An aspartate sits in a short loop of the target, a GAF domain-containing protein from Roseobacteraceae, with a second aspartate and a run of hydrophobic residues close by. The binder facing it is a nanobody, numbered sequentially along its chain. Every structure and binding effect here comes from computation, not experiment.

Target: MTDTTQVLAKFTNSLSAATSEEGAFDALCTLIKATVGAKLFTIMSSDTDVMVSRRAYTDDAVNYPTSGEKPIKLDRWFDQVLTRQEAFVSNTLADIDTVFPDAELIGKLGCGSVVNLPLIVGGKVIATMNILHEEGYYTPERVALIHDKLRLPAMATCAVAMLLRD

Starting nanobody: QVQLVETGGGLVQPGGSLKLSCAASGSIVTDYVMGWYRQAPGKQRELVATMSKSGRTYSEDSVKGRFTISRDNAKNTVYLQMNSLKPEDTAVYYCNAVDITRGFKEYWGQGTQVTVSS

Predicted starting complex, target first:
Amino acid sequence: MTDTTQVLAKFTNSLSAATSEEGAFDALCTLIKATVGAKLFTIMSSDTDVMVSRRAYTDDAVNYPTSGEKPIKLDRWFDQVLTRQEAFVSNTLADIDTVFPDAELIGKLGCGSVVNLPLIVGGKVIATMNILHEEGYYTPERVALIHDKLRLPAMATCAVAMLLRD
Amino acid sequence: QVQLVETGGGLVQPGGSLKLSCAASGSIVTDYVMGWYRQAPGKQRELVATMSKSGRTYSEDSVKGRFTISRDNAKNTVYLQMNSLKPEDTAVYYCNAVDITRGFKEYWGQGTQVTVSS
């Protein structure tokens, strides 16, 4: 069993030492992989005031490279995650396919479950943390761990990243 | 709730300019994220520019430096100034208003045609 307190202390030290947006998200990625787990970890930075987003961080630049700003698609996922500020959780590739156009690639990467966690600063979603793993991986227990222990570190990382962003 | 009417489209030579207007009624434009979209024949509608409720703006890379979104609150009107027009800017231009409180609602104008002759 991973001692979450020790891993959070290590994360705090790493985040404090970060000098770039990428370095801050590297610290968060390490924390997530050491705790709840993820085969794929990305951050989508969002600005709903002007309706754009970008992939600000990825641990798989070949399949999911970072990007410049792109328009937000106004769909039911946008409504749930970005406007109602509710996490999206799916544990089957079939359910993922109903929402995401890249379900085939997700499956090829050995993934079939996803959590999209909205990260809120000043009452607005400024980013989503997106973690993927094998089918059935994000059980209610793992989702509870994310909400109870990992949401605050993720929010703090986003705030640090904003301060370090060019 | 809000009704949007675009005007100002037309035929223009490459390198020319046009200014589109989006007159709003039924609600005030500062209650919405206002935007301009365009749809060329055979293509999907794409975002061109947006303006936040407070007046901050975004423009797509393909039009940045050439197109400017602006707002006149007294006339309840949003504009798109289009300079250095190119044939690839040929499209129907749509005004859009988005209310993004709990859930979202979006409103569209009927569109205005811009044609840039080569």

Each variant is compared with the parent, the best design so far. Mutated residues belong to the binder, and the residues they touch belong to the target.

Problem: Lys53 in CDR2 has no steady target contact. Would swapping in K53P be a predicted upgrade for binding?

Solution: Yes, and it is carried forward. Pro53 only grazes target Asp49, so the gain may come from stiffening the loop.

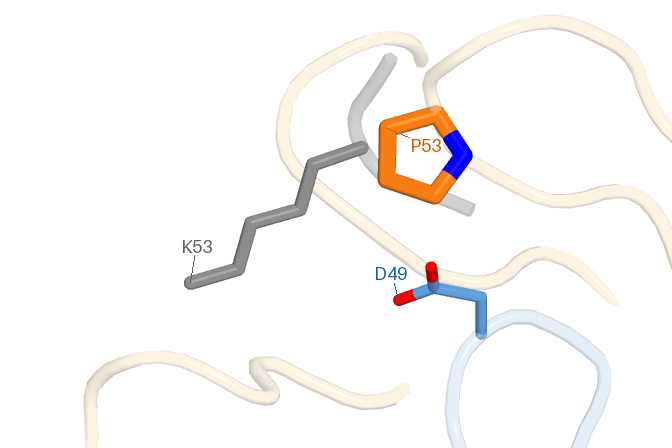
K53P near target Asp49, with the old side chain gray, the new one orange and target residues blue. The close-ups each come from a single predicted structure, whose polar contacts are dashed; the description keeps to bonds found in a majority of the models.

Problem: Tyr58 in CDR2 rests on target Val50 and Val52, while Ile100 in CDR3 brushes Thr48 and Asp49. Does Y58W+I100N favour predicted binding or disfavour it?

Solution: Favours it, and both mutations stay. Trp58 extends across target Glu69 and Pro71, while Asn100 hydrogen-bonds to Asp49 and the Thr48 backbone. A broader ring and a polar partner for the loop both look useful, though their contributions can't be separated.

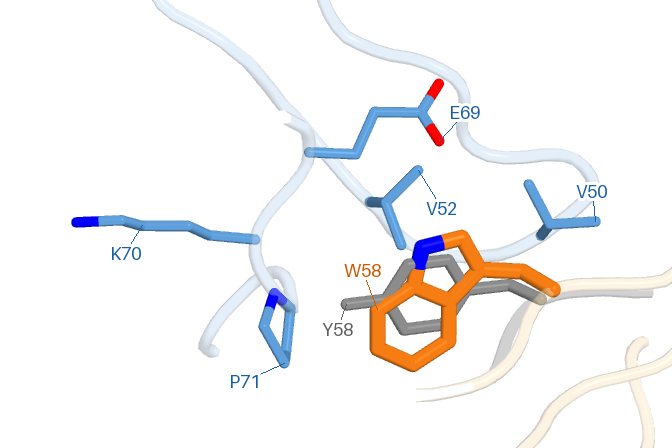
Y58W beside target Val50, Val52, Glu69 and Pro71.

Problem: Phe104 in CDR3 lies against target Thr48, Met51, Phe78 and Thr83. Does F104I leave predicted affinity intact?

Solution: No, it drops sharply. Ile104 touches only Phe78 and Asp79, and contacts elsewhere go too, including the binder's Asn100 hydrogen bond to target Asp49. A smaller, branched side chain probably cannot span this patch.

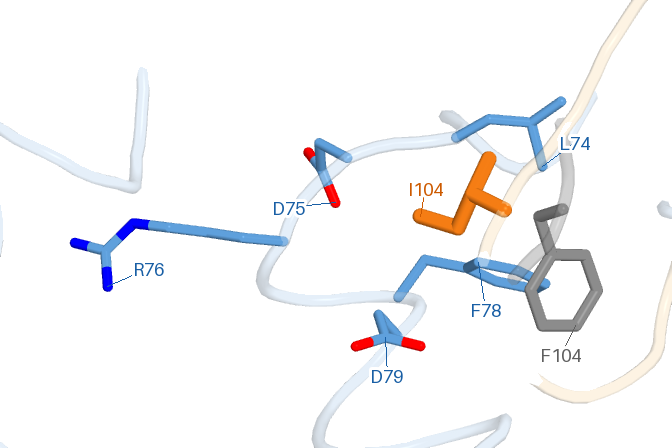
F104I beside target Leu74, Phe78 and Asp79, with the parent overlaid.

Problem: Gly103 in CDR3 skims target Thr83. Would G103E be an upgrade in the model?

Solution: No, more of a wash, so the parent stands. Glu103 also just skims Thr83, apparently finding no partner for its charge, and binder Trp58 loses touch with target Pro71.

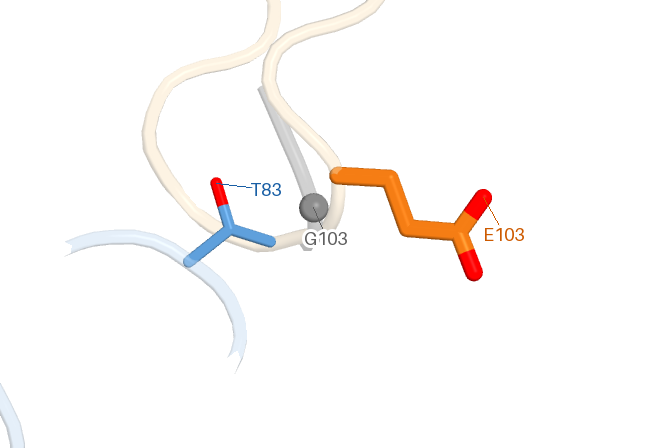
G103E near target Thr83.

Problem: In CDR3, Phe104 covers the target's Met51 and Phe78 patch and Glu106 leans on Leu74. Does F104R+E106V favour or disfavour modelled binding?

Solution: Disfavours it. Arg104 keeps only Thr83, and Val106 hardly reaches Leu74 and Phe78. Binder Trp108 picks up target Leu74, but that seems poor compensation for putting a charge where a ring covered hydrophobic surface.

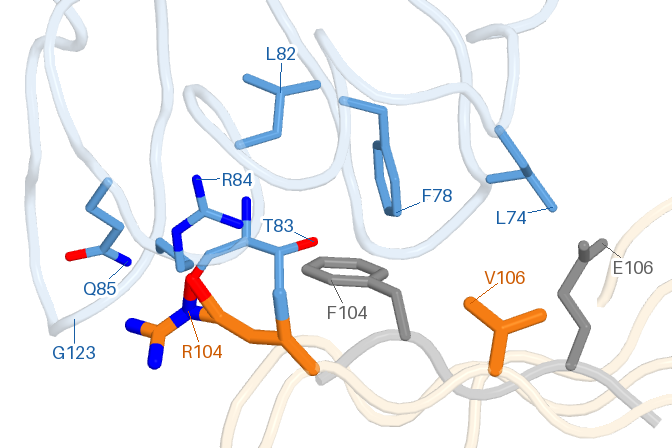
F104R+E106V near target Leu74, Phe78 and Thr83.

Problem: In CDR2, Arg56 forms salt bridges with target Asp47 and Asp49, and Trp58 spans Val50, Val52, Glu69 and Pro71. Does computed affinity survive R56M+W58I?

Solution: No, it falls steeply, and the model cannot place the binder reliably. Methionine cannot form salt bridges and isoleucine covers less surface, so either loss could be responsible.

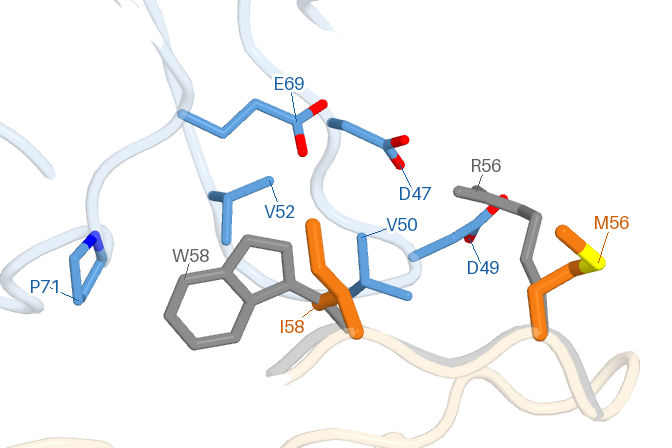
R56M+W58I laid onto the parent's pose, beside target Asp47, Asp49, Val50 and Pro71.

Problem: Neither Ile28 in CDR1 nor Arg102 in CDR3 holds a steady target contact. Suppose someone swapped in I28S+R102G: is an upgrade expected?

Solution: Yes, and this variant becomes the parent. Ser28 stays clear of the target and Gly102 only brushes Thr83, so the contacts don't explain the gain.

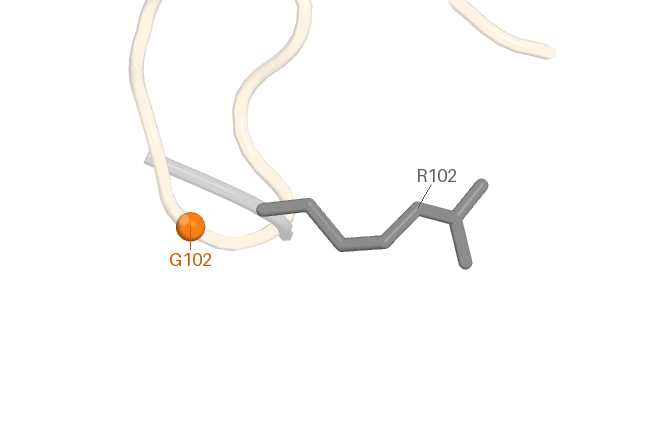
R102G, with no target residue close enough to draw.

Problem: Val33 in CDR1 nestles against target Asp49, Val50 and Met51, and Gly103 skims Thr83. Does V33R+G103Y help or hurt predicted binding?

Solution: It hurts badly, leaving no trustworthy pose. Position 103 has already tolerated glutamate, so crowding by Arg33 is the likelier cause, though the tyrosine isn't cleared.

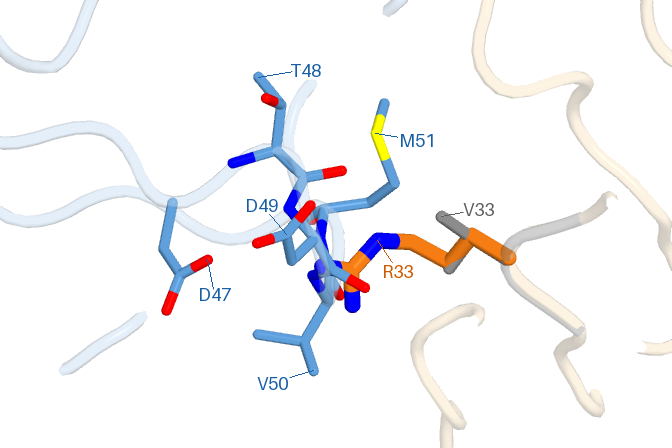
V33R laid onto the parent's pose, beside target Asp49, Val50 and Met51.

Problem: Trp58 covers its patch and, in this parent, also hydrogen-bonds to target Glu69. Val98 in CDR3 grazes Met51 and Leu74. Does W58I+V98I leave predicted affinity intact?

Solution: No, it plunges. Ile98 sits more snugly on Met51 and Leu74, but Ile58 keeps only Val50 and Glu69, without the hydrogen bond. Binder Asn100 also lets go of target Asp49, and binder Phe104 of Thr83. Losing the broad ring probably loosens the whole fit.

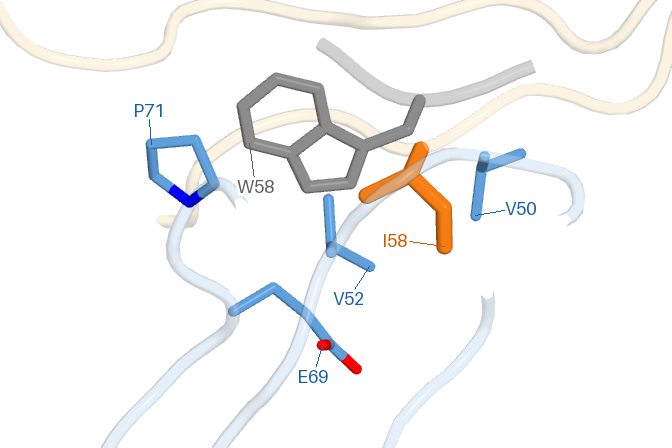
W58I beside target Val50, Val52, Glu69 and Pro71.

Problem: Thr101 in CDR3 makes no lasting target contact. Would T101L be a predicted upgrade?

Solution: No, it makes about no difference and isn't kept. Leu101 is also clear of the target, so its extra hydrophobic surface presumably has nothing to cover.

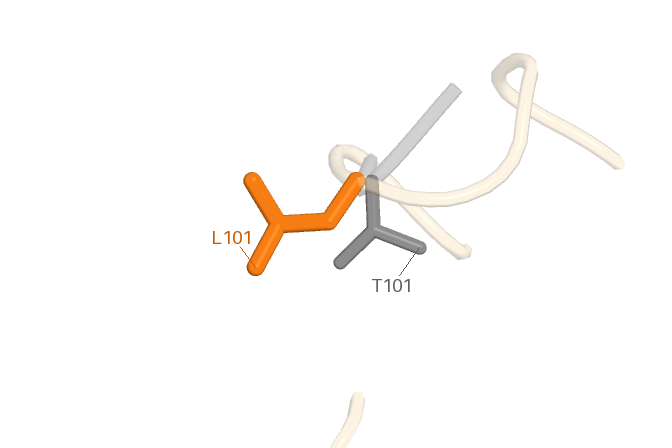
T101L, with no target residue close enough to draw.

Problem: Gly102 brushes target Thr83, while Phe104 now touches Thr48, Met51, Leu74, Phe78 and Thr83. Does G102H+F104Y favour or disfavour computed binding?

Solution: Disfavours it. Tyr104 gains a hydrogen bond to Thr48 but loses Leu74, and His102 finds no steady contact. The hydroxyl may shift the ring, or the loop may need glycine's flexibility.

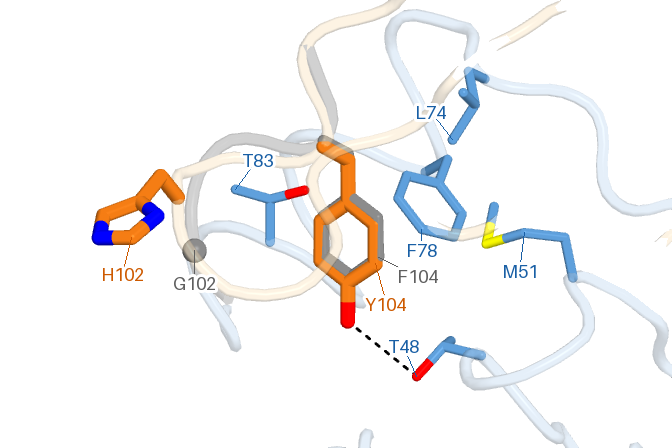
G102H+F104Y beside target Thr48, Met51, Leu74, Phe78 and Thr83.

Problem: Ser52 in CDR2 sits against target Asp49, and Val98 lightly touches Met51 and Leu74. Is modelled affinity preserved by S52E+V98L?

Solution: No, it drops a long way, with no dependable pose. Glu52 would bring bulk and negative charge right up to Asp49, a plausible cause, although Leu98 may contribute.

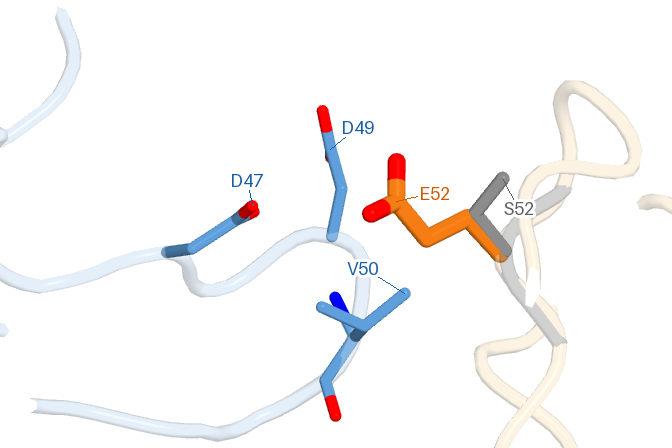
S52E laid onto the parent's pose, beside target Asp47, Asp49 and Val50.

Problem: Trp58 reaches from target Val50 to Pro71, and Asn100 hydrogen-bonds to Asp49 and the Thr48 backbone. Would W58Y+N100R be an upgrade for predicted binding?

Solution: No, a downgrade. Tyr58 hydrogen-bonds to the Glu69 backbone but misses Pro71. Arg100 forms a salt bridge with Asp49, yet gives up the Thr48 bond and approaches the like charge of target Lys124. Those costs seem to outweigh the salt bridge and a closer fit of binder Val98 on target Leu74.

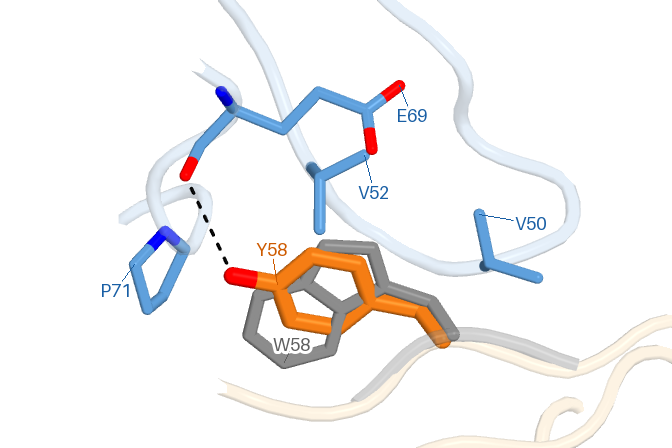
W58Y beside target Val50, Val52, Glu69 and Pro71.

Problem: In CDR2, Thr50 rests on target Val50 and hydrogen-bonds to its backbone, while Thr57 just grazes it. Does T50F+T57Q favour or disfavour binding in the model?

Solution: Strongly disfavours it, and no convincing pose emerges. Phenylalanine removes the hydroxyl and probably overfills the space, though Gln57 could share the blame.

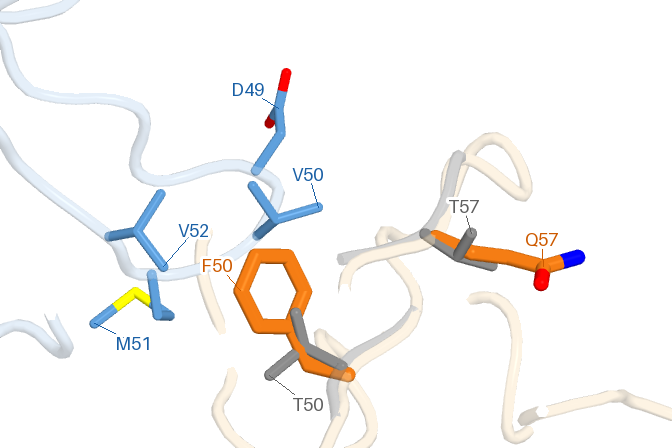
T50F+T57Q laid onto the parent's pose, beside target Asp49, Val50, Met51 and Val52.

Problem: Ser52 adjoins target Asp49, and Phe104 covers the patch around Met51 and Phe78. Does S52L+F104L leave expected affinity intact?

Solution: No, it falls heavily, and the binder docks differently. Leu52 lands on Met51, Leu74 and Phe78, while Leu104 moves to Arg84 and Gln85. Added bulk at one position and a missing ring at the other may both undermine the original fit.

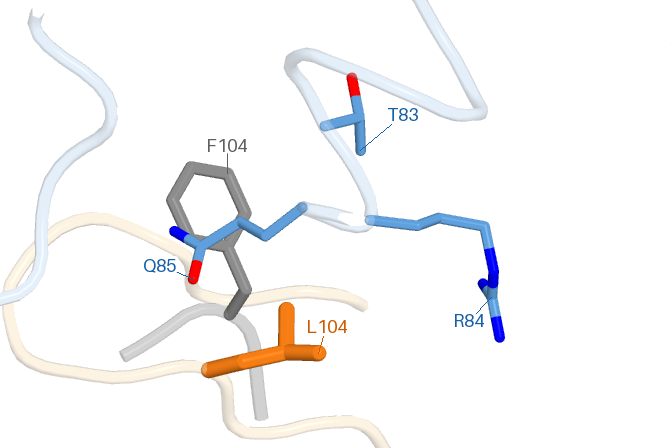
F104L beside target Thr83, Arg84 and Gln85, with the parent overlaid.

Problem: Thr50 hydrogen-bonds to the target's Val50 backbone, and Trp58 to Glu69. Suppose someone swapped in T50L+W58M: would predicted binding improve?

Solution: No, it is a large downgrade, again with a different pose. Leu50 meets Leu74 and Asp79, and Met58 meets Leu74 and Asp75. Neither side chain can replace the lost hydrogen bonds, which may have helped align the binder.

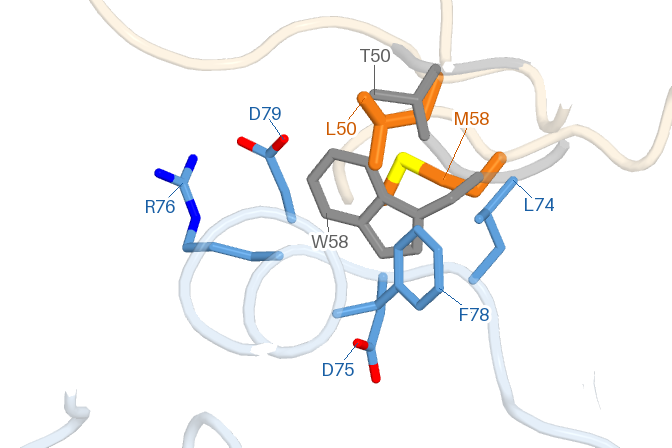
T50L+W58M beside target Leu74, Asp75 and Asp79, with the parent overlaid.

The best design overall carries I28S+K53P+Y58W+I100N+R102G. It is predicted to bind far better than the starting nanobody, with a confidently modelled interface.

Final nanobody: QVQLVETGGGLVQPGGSLKLSCAASGSSVTDYVMGWYRQAPGKQRELVATMSPSGRTWSEDSVKGRFTISRDNAKNTVYLQMNSLKPEDTAVYYCNAVDNTGGFKEYWGQGTQVTVSS

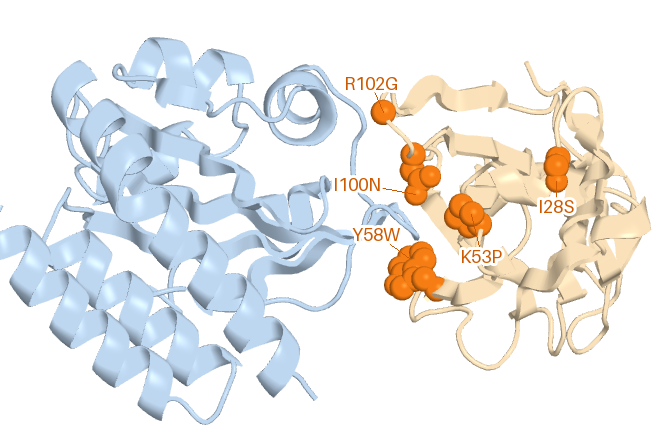
The final complex, with the target pale blue, the binder pale orange and side chains that differ from the start as orange spheres.

So what does this target want? Around its aspartate loop, the predictions favour a close, polar fit from the binder: Arg56 pairing with target Asp47 and Asp49, Asn100 bonding to target Thr48 and Asp49, and Thr50 holding the target's Val50 backbone. Binder Val33 and Ser52 seem best kept small.

They also favour an aromatic ring on either side. Binder Trp58 covers target Val50, Val52, Glu69 and Pro71, while binder Phe104 covers Thr48, Met51, Leu74, Phe78 and Thr83. At the edges, binder Leu47 rests on target Pro71 and binder Glu106 on target Leu74. Pro53 and the Ser28 and Gly102 pair help in the model with little direct contact.

The changes to avoid, on these predictions, are replacing either ring, removing the arginine at 56, adding bulk at binder positions 33, 50 or 52, and putting an acid beside target Asp49. Most of those warnings come from paired mutations, so the firmest is the one tested alone: keep Phe104 rather than isoleucine.